Side-chain replacements in a nanobody against a YozE SAM-like protein

The target is the YozE SAM-like domain-containing protein from Eubacterium.

Target sequence: MGEKVLFKEWLCARYSGDASYFGDLAKDVAEDKGFPDDGSADDFISYIESQGASEEALKVMSDAYALFMKGDN

Starting nanobody, numbered sequentially along the chain: QVQLQESGGGLVQPGGSLRLSCAASGFTLSDYSMSWVRQAPGEGREWVSYIRAGSPHTYYADSVKGRFTIARDNVKNTLYLLMDSLKSDDTAVYYCARHRTNSIFRVNNLENNVWGQGTQVTVSS

Predicted structure:
């Protein structure tokens, strides 16, 4: 029985302080008290869309989640 | 006193160009994430473009991508919206807004921002 690695925790650990669009995302996820602790790519995309994210921000989220799915998993 | 004042609107033909300005006073523009937002007659406010505080990173609504450019001049403490290839659907009052937070999740969340008075853009033949 393995422990689940949460996307939020992975993103913030890997990209906090990075000078990139993924760094923008990580910083904003870490500071957002309402950001879901766990979910699918669709859950996270729907959440930030409901908060007012641009299409470009949705793309950054989608790309980050895709990379997460390719990681040590 | 924190203030934003938009200018540069006007009447233009389809296909034309305009540059909007938003002069900021009472704060340093580059310390805040800033947006352009527009409101057409009888419509809700529509977010147009965003520039992140302290960063060259910019974001655009799909309806304006490739045609509009947001830019910041830190010497003049002024935000710009360069509008090209204007269409009748671009007719609106354009506002600049200072965001309360630096979140790319909230560029369309228009509550609690500092707003200017707006400048009218009319695209008509």
């Amino acid at each position: 029985m393995g422990e689940k690695v949460l996307f939020k925790e992975w993103l913030c650990a890997r990209y906090s302080g990075d000078a990139s669009y993924f760094g923008d995302l990580a910083k904003d996820v870490a500071e957002d008290k309402g950001f879901p602790d766990d979910g699918s790519a669709d859950d996270f995309i729907s959440y930030i869309e409901s908060q007012g994210a641009s299409e470009e921000a949705l793309k950054v989220m989608s790309d980050a989640y895709a990379l997460f799915m390719k990681g040590d998993n | 006193q924190v203030q934003l004042q938009e200018s540069g609107g006007g009447l233009v033909q389809p296909g034309g160009s305009l540059r909007l300005s938003c002069a900021a006073s009472g704060f340093t523009l580059s310390d805040y994430s800033m947006s352009w937002v527009r409101q057409a007659p009888g419509e809700g406010r529509e977010w147009v473009s965003y520039i992140r505080a302290g960063s060259p990173h910019t974001y655009y609504a799909d309806s304006v991508k490739g045609r509009f450019t947001i830019a910041r001049d830190n010497v003049k403490n002024t935000l710009y919206l360069l509008m090209d290839s204007l269409k009748s659907d671009d007719t609106a009052v354009y506002y600049c807004a200072r965001h309360r937070t630096n979140s790319i999740f909230r560029v369309n969340n228009l509550e609690n921002n500092v707003w200017g008075q707006g400048t009218q853009v009319t695209v008509s033949s």

Every structure and effect described here comes from a computer prediction of the interface, not from measurement.

Problem. What does S103Y, in the binder's CDR3 loop, do to the starting design?

Solution. It is predicted to impair binding, so the start remains the incumbent, the best design so far. Neither can be placed reliably on the target, so contacts cannot explain the difference.

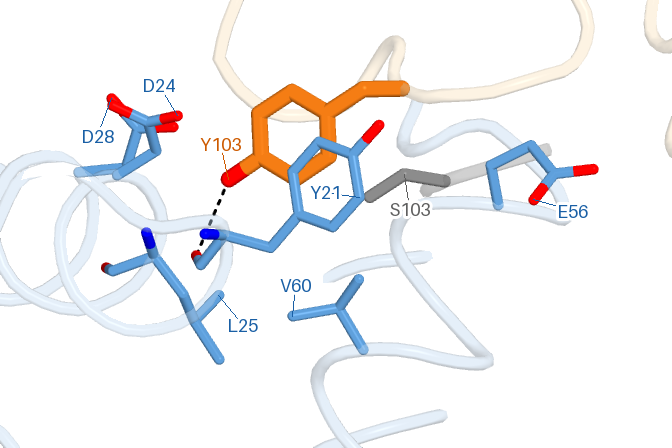
S103Y, with the old binder laid onto the new pose, shows the old side chain in gray, the new in orange, and target residues including L25 and D28 in blue. Throughout, dashed lines are the polar contacts of just the one model drawn; a bond that most other predictions lack is treated as absent in the text.

Problem. How does V107I in CDR3 fare?

Solution. It is predicted to improve binding greatly, and this design becomes the incumbent. A well-defined complex appears, with I107 resting against target S54 and making a backbone-to-backbone hydrogen bond with target G52. The extra carbon may help seat CDR3 along this target loop.

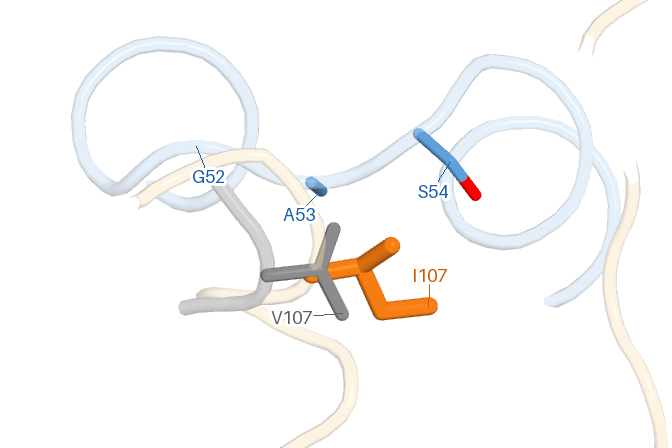
V107I beside target G52, A53 and S54.

Problem. With I107 in place, what does S103Y do?

Solution. The calculation strongly disfavors it. S103 lies against target D28, whereas tyrosine leaves the binder's placement uncertain. There may be too little room for a ring.

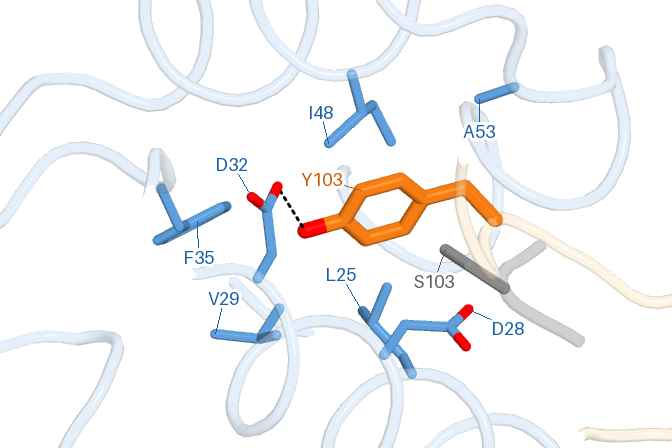
S103Y with target residues including L25, D28 and D32.

Problem. What follows from R106L in CDR3?

Solution. It is predicted to be very harmful. R106 forms a salt bridge with target D32 and a hydrogen bond with target Q51. Leucine's side chain can make neither, which may be why no reliable complex emerges.

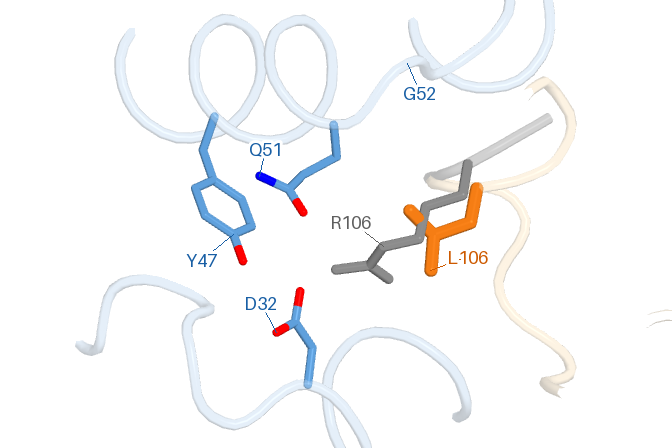
R106L with target D32, Y47, Q51 and G52.

Problem. What is the effect of N112G, later in CDR3?

Solution. It is predicted to be harmless but no help, and the incumbent stays. Neither residue touches the target consistently. Binder I104 loses its contact with target L25 at no apparent cost.

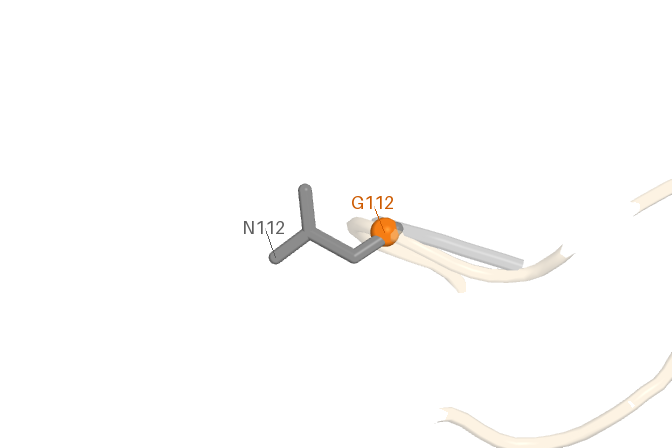
N112G, with no target residue near enough to draw.

Problem. How does H57L in CDR2 fare with N102D and N109K in CDR3?

Solution. The set is predicted to impair binding severely, with no dependable placement. H57 lies against target S20, Y21 and D24 and hydrogen bonds to the last. N102 only grazes target D28, as N109 does target Q51 and G52. Losing the histidine's bond or bringing two acids together could hurt, but this design cannot separate the causes.

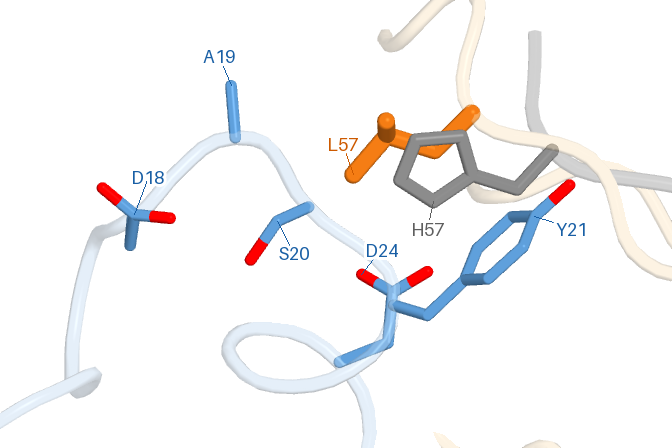
H57L with target residues including S20, Y21 and D24.

Problem. What happens when CDR3 takes R100K, R106Y and N112G together?

Solution. The calculation favors this design, and all three replacements enter the incumbent. Y106 trades arginine's salt bridge for a hydrogen bond to target D32 and still bonds to and lies against target Q51. Positions 100 and 112 make no lasting target contact before or after.

Elsewhere, binder N108 gains a hydrogen bond to the backbone of target G52, binder R52 is no longer near the like charge of target K27, and binder I104 leaves target L25. Tyrosine plausibly suits this polar site because it can hydrogen bond, but the gain belongs to the group.

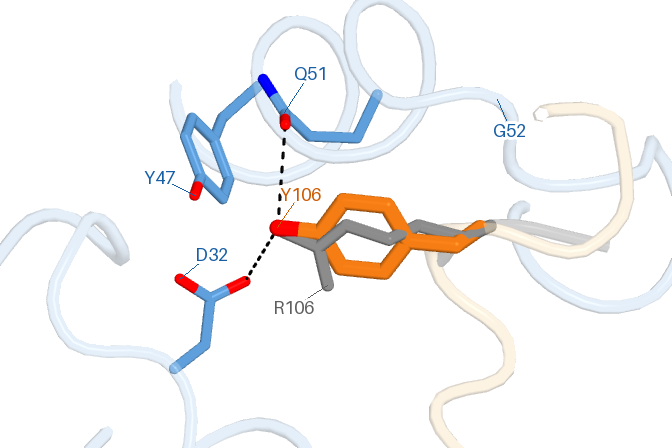
R106Y with target D32, Y47, Q51 and G52.

Problem. What does H57I in CDR2 do?

Solution. It is strongly disfavored by the calculation. Isoleucine still touches target S20, Y21 and D24, and adds target A19, but cannot make histidine's hydrogen bond to target D24. Binder R52 also loses its salt bridge to that acid and approaches target K27. Greasy contact seems a poor substitute for polar pairing here.

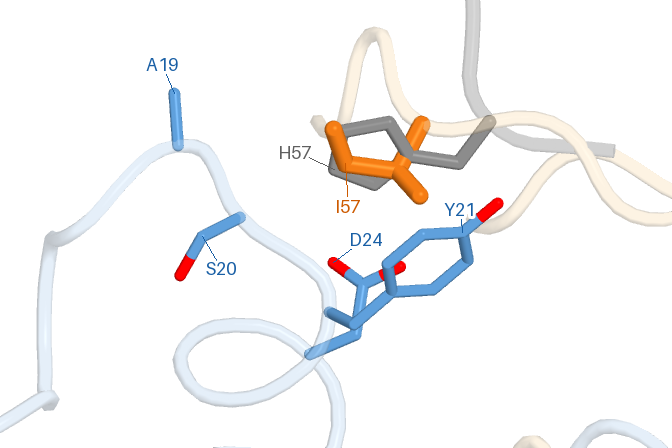
H57I with target A19, S20, Y21 and D24.

Problem. How does N109K in CDR3 fare alone?

Solution. Predicted binding is essentially unchanged, so the incumbent keeps N109. Asparagine brushes target Q51 and G52, and lysine only the former, suggesting a peripheral position.

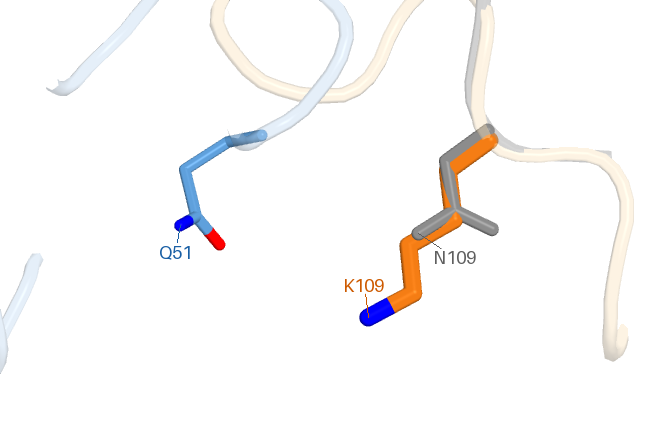
N109K beside target Q51.

Problem. What comes of Y59K in CDR2?

Solution. It is predicted to impair binding greatly, and the complex becomes uncertain. Y59 rests against target Y21, E56 and A57 and hydrogen bonds to target D24. Lysine complements the nearby acids in charge, but probably cannot replace the ring's broad surface.

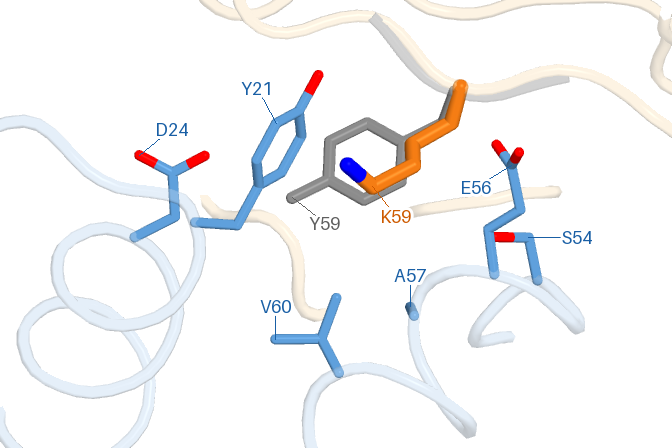
Y59K laid onto the earlier design's pose, with target residues including Y21, D24 and E56.

Problem. What about R52F and Y59S in CDR2 with F105V in CDR3?

Solution. Together they are predicted to be very harmful, giving no trustworthy placement. R52 forms salt bridges with target D24 and D28, while F105 nestles among target L25, D28, V29, D32, F35 and I48. The design removes that positive charge and the rings at 59 and 105, and any of these losses could matter.

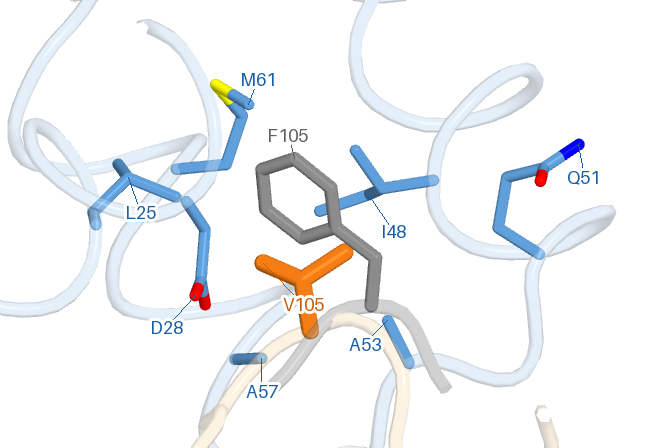
F105V with target residues including L25, D28 and I48.

Problem. How does CDR3 respond to F105L, Y106N and N108G?

Solution. The calculation strongly disfavors the combination. L105 lacks phenylalanine's contacts with target L25 and F35. N106 touches target Q51 but loses the hydrogen bonds to it and to target D32. Positions 105, 107 and 108 each lose a hydrogen bond to target G52. The smaller side chains appear to loosen the loop collectively.

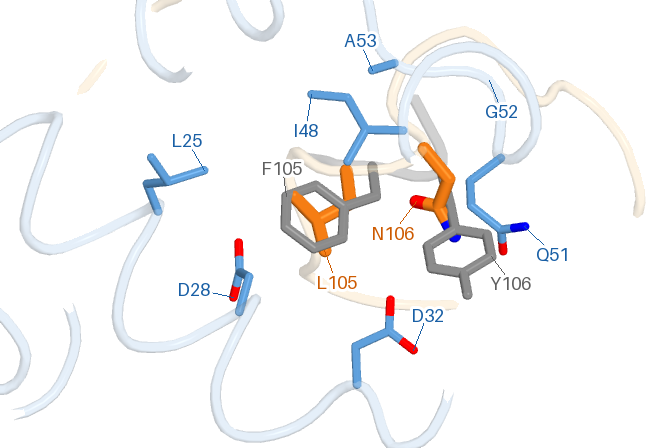
F105L and Y106N with target residues including L25, D32 and Q51.

Problem. What results from H57F in CDR2 with F105L and N108H in CDR3?

Solution. This design is predicted to impair binding severely, and its new contacts cannot be read reliably. F57 cannot reproduce histidine's bond to target D24, L105 offers less surface, and H108 may disturb the bonds to target G52. Their separate shares are unknown.

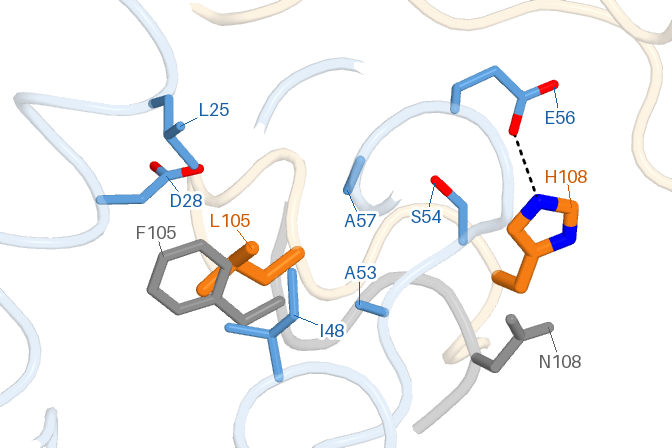
F105L and N108H with target residues including L25, I48 and S54.

Problem. What does F105H in CDR3 do?

Solution. It is predicted to be very harmful, leaving the binder without a clear placement. Histidine keeps a ring, but a smaller, polar one that probably suits the hydrophobic target L25, V29, F35 and I48 poorly.

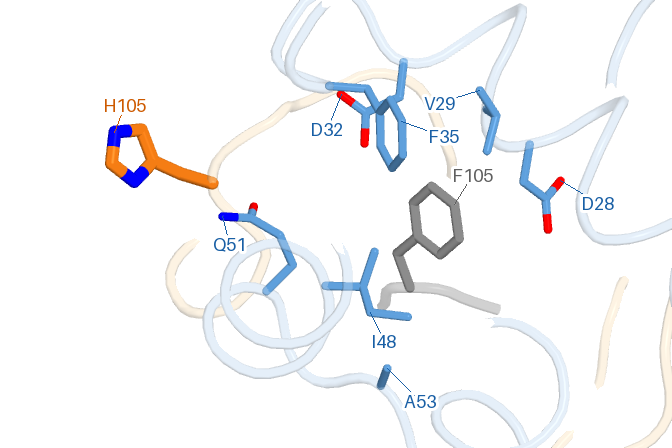
F105H laid onto the earlier design's pose, with target residues including V29, F35 and I48.

Problem. How do N102E, Y106F and I107R, all in CDR3, fare together?

Solution. They are strongly disfavored by the calculation, which finds no convincing complex. Possible causes include an acid near target D28, loss of the hydroxyl that can bond to target D32 and Q51, and a long charged side chain where isoleucine meets target S54.

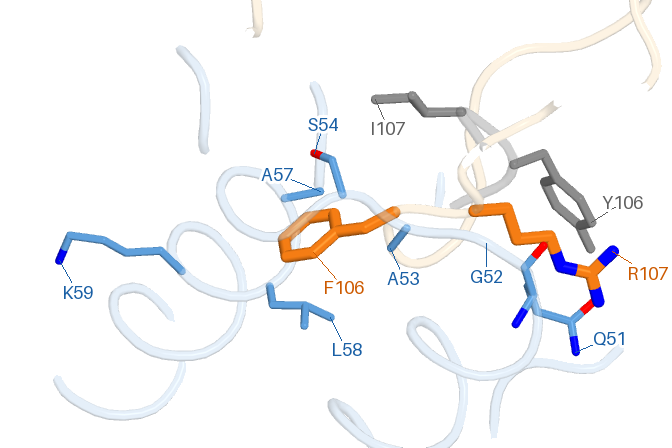
Y106F and I107R laid onto the earlier design's pose, with target residues including Q51, G52 and S54.

Problem. What happens with S30D in CDR1, A53G in CDR2 and F105L in CDR3?

Solution. The trio is predicted to impair binding. Binder positions 30 and 53 have no consistent target contact in either form. L105 again gives up target L25 and F35 and the backbone bond to target G52, making it the likeliest cause, though it is not tested alone.

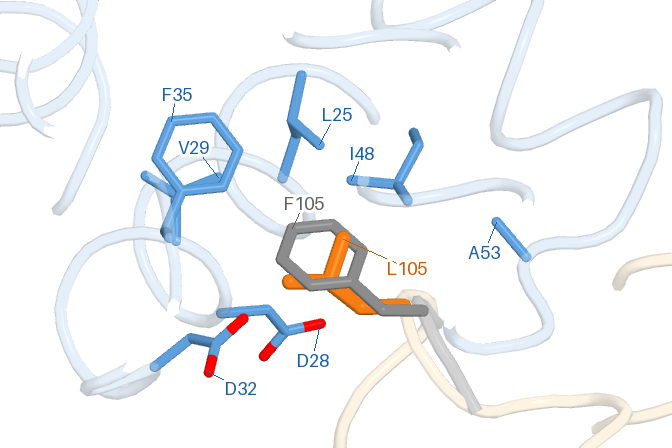
F105L with target residues including L25, V29, F35 and I48.

Problem. What is the effect of S103G, I104P and F105P in CDR3?

Solution. They are predicted to be very harmful, and the placement becomes unreliable. In the incumbent, S103 touches target D28, the I104 backbone bonds to that acid, and the F105 backbone pairs with target G52 and A53. Proline lacks an amide hydrogen and restricts the backbone, so this network may be lost along with the phenyl ring.

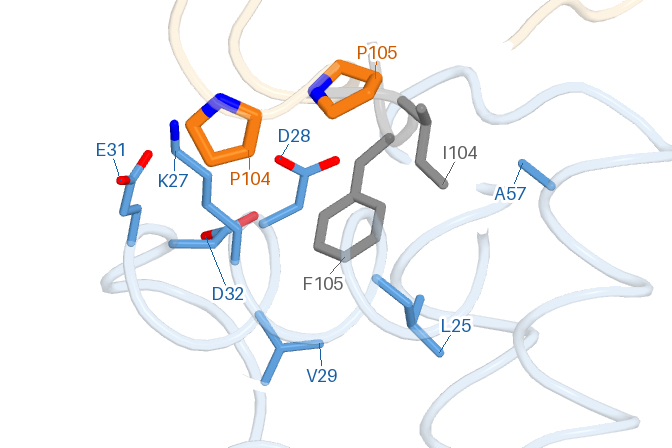
I104P and F105P laid onto the earlier design's pose, with target residues including L25, D28 and V29.

Problem. What does I104H in CDR3 do?

Solution. The calculation strongly disfavors it and yields no clear complex. I104 leans on target A57, a small nonpolar residue that probably suits isoleucine better than a polar ring.

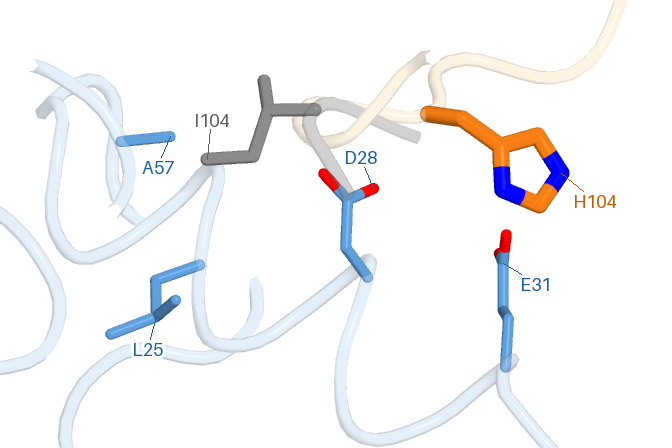
I104H laid onto the earlier design's pose, with target L25, D28, E31 and A57.

Problem. How does N108K in CDR3 fare?

Solution. It is predicted to improve binding and joins the incumbent. K108 gives up asparagine's side-chain hydrogen bond to target G52, keeps the backbone bond and packing there, and also reaches target S54. Binder I104 regains target L25. The added packing may outweigh the lost bond.

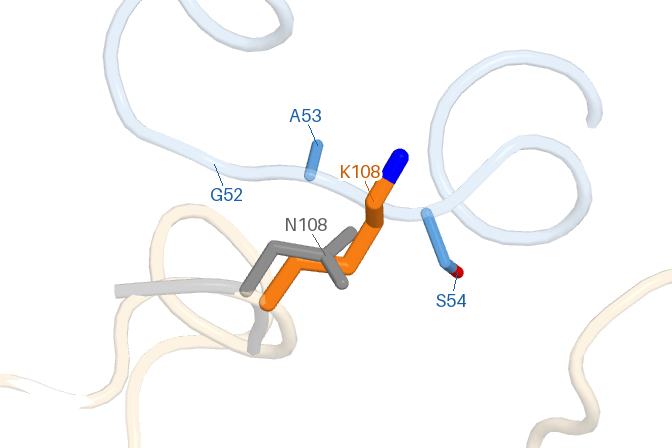
N108K beside target G52, A53 and S54.

The best design overall carries R100K, R106Y, V107I, N108K and N112G, and is predicted to bind far better than the start.

Its sequence: QVQLQESGGGLVQPGGSLRLSCAASGFTLSDYSMSWVRQAPGEGREWVSYIRAGSPHTYYADSVKGRFTIARDNVKNTLYLLMDSLKSDDTAVYYCARHKTNSIFYIKNLEGNVWGQGTQVTVSS

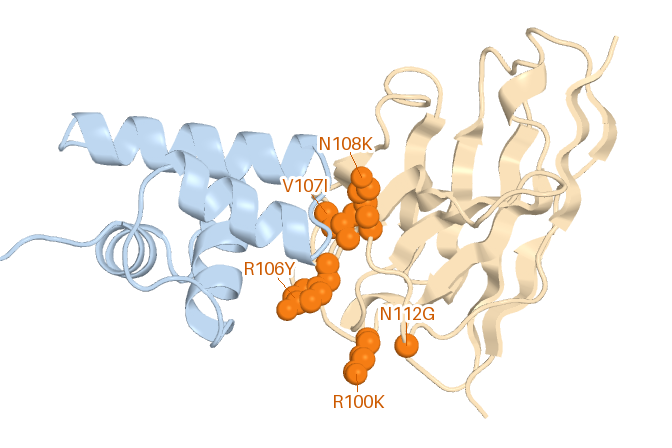
The whole final complex, with the target pale blue, the binder pale orange and side chains that differ from the start as orange spheres.

The predictions favor a binder whose CDR3 sets phenylalanine at 105 among target L25, V29, F35 and I48, and pairs its backbone with target G52 and A53. Around it they favor a small serine at 103, isoleucine at 104 and 107, a long side chain able to hydrogen bond at 106, and lysine at 108. In CDR2, they favor keeping R52 opposite target D24 and D28, H57 bonded to target D24, and Y59 against target Y21, E56 and A57. The framework adds W47 against target S54, and Y60 and K65 at target E56.

Binder positions 109 and 112 tolerate the replacements tried. The predictions argue against bulk at 103, polar rings at 104 or 105, purely hydrophobic side chains at 57 or 106, and giving up the rings at 59 or 105.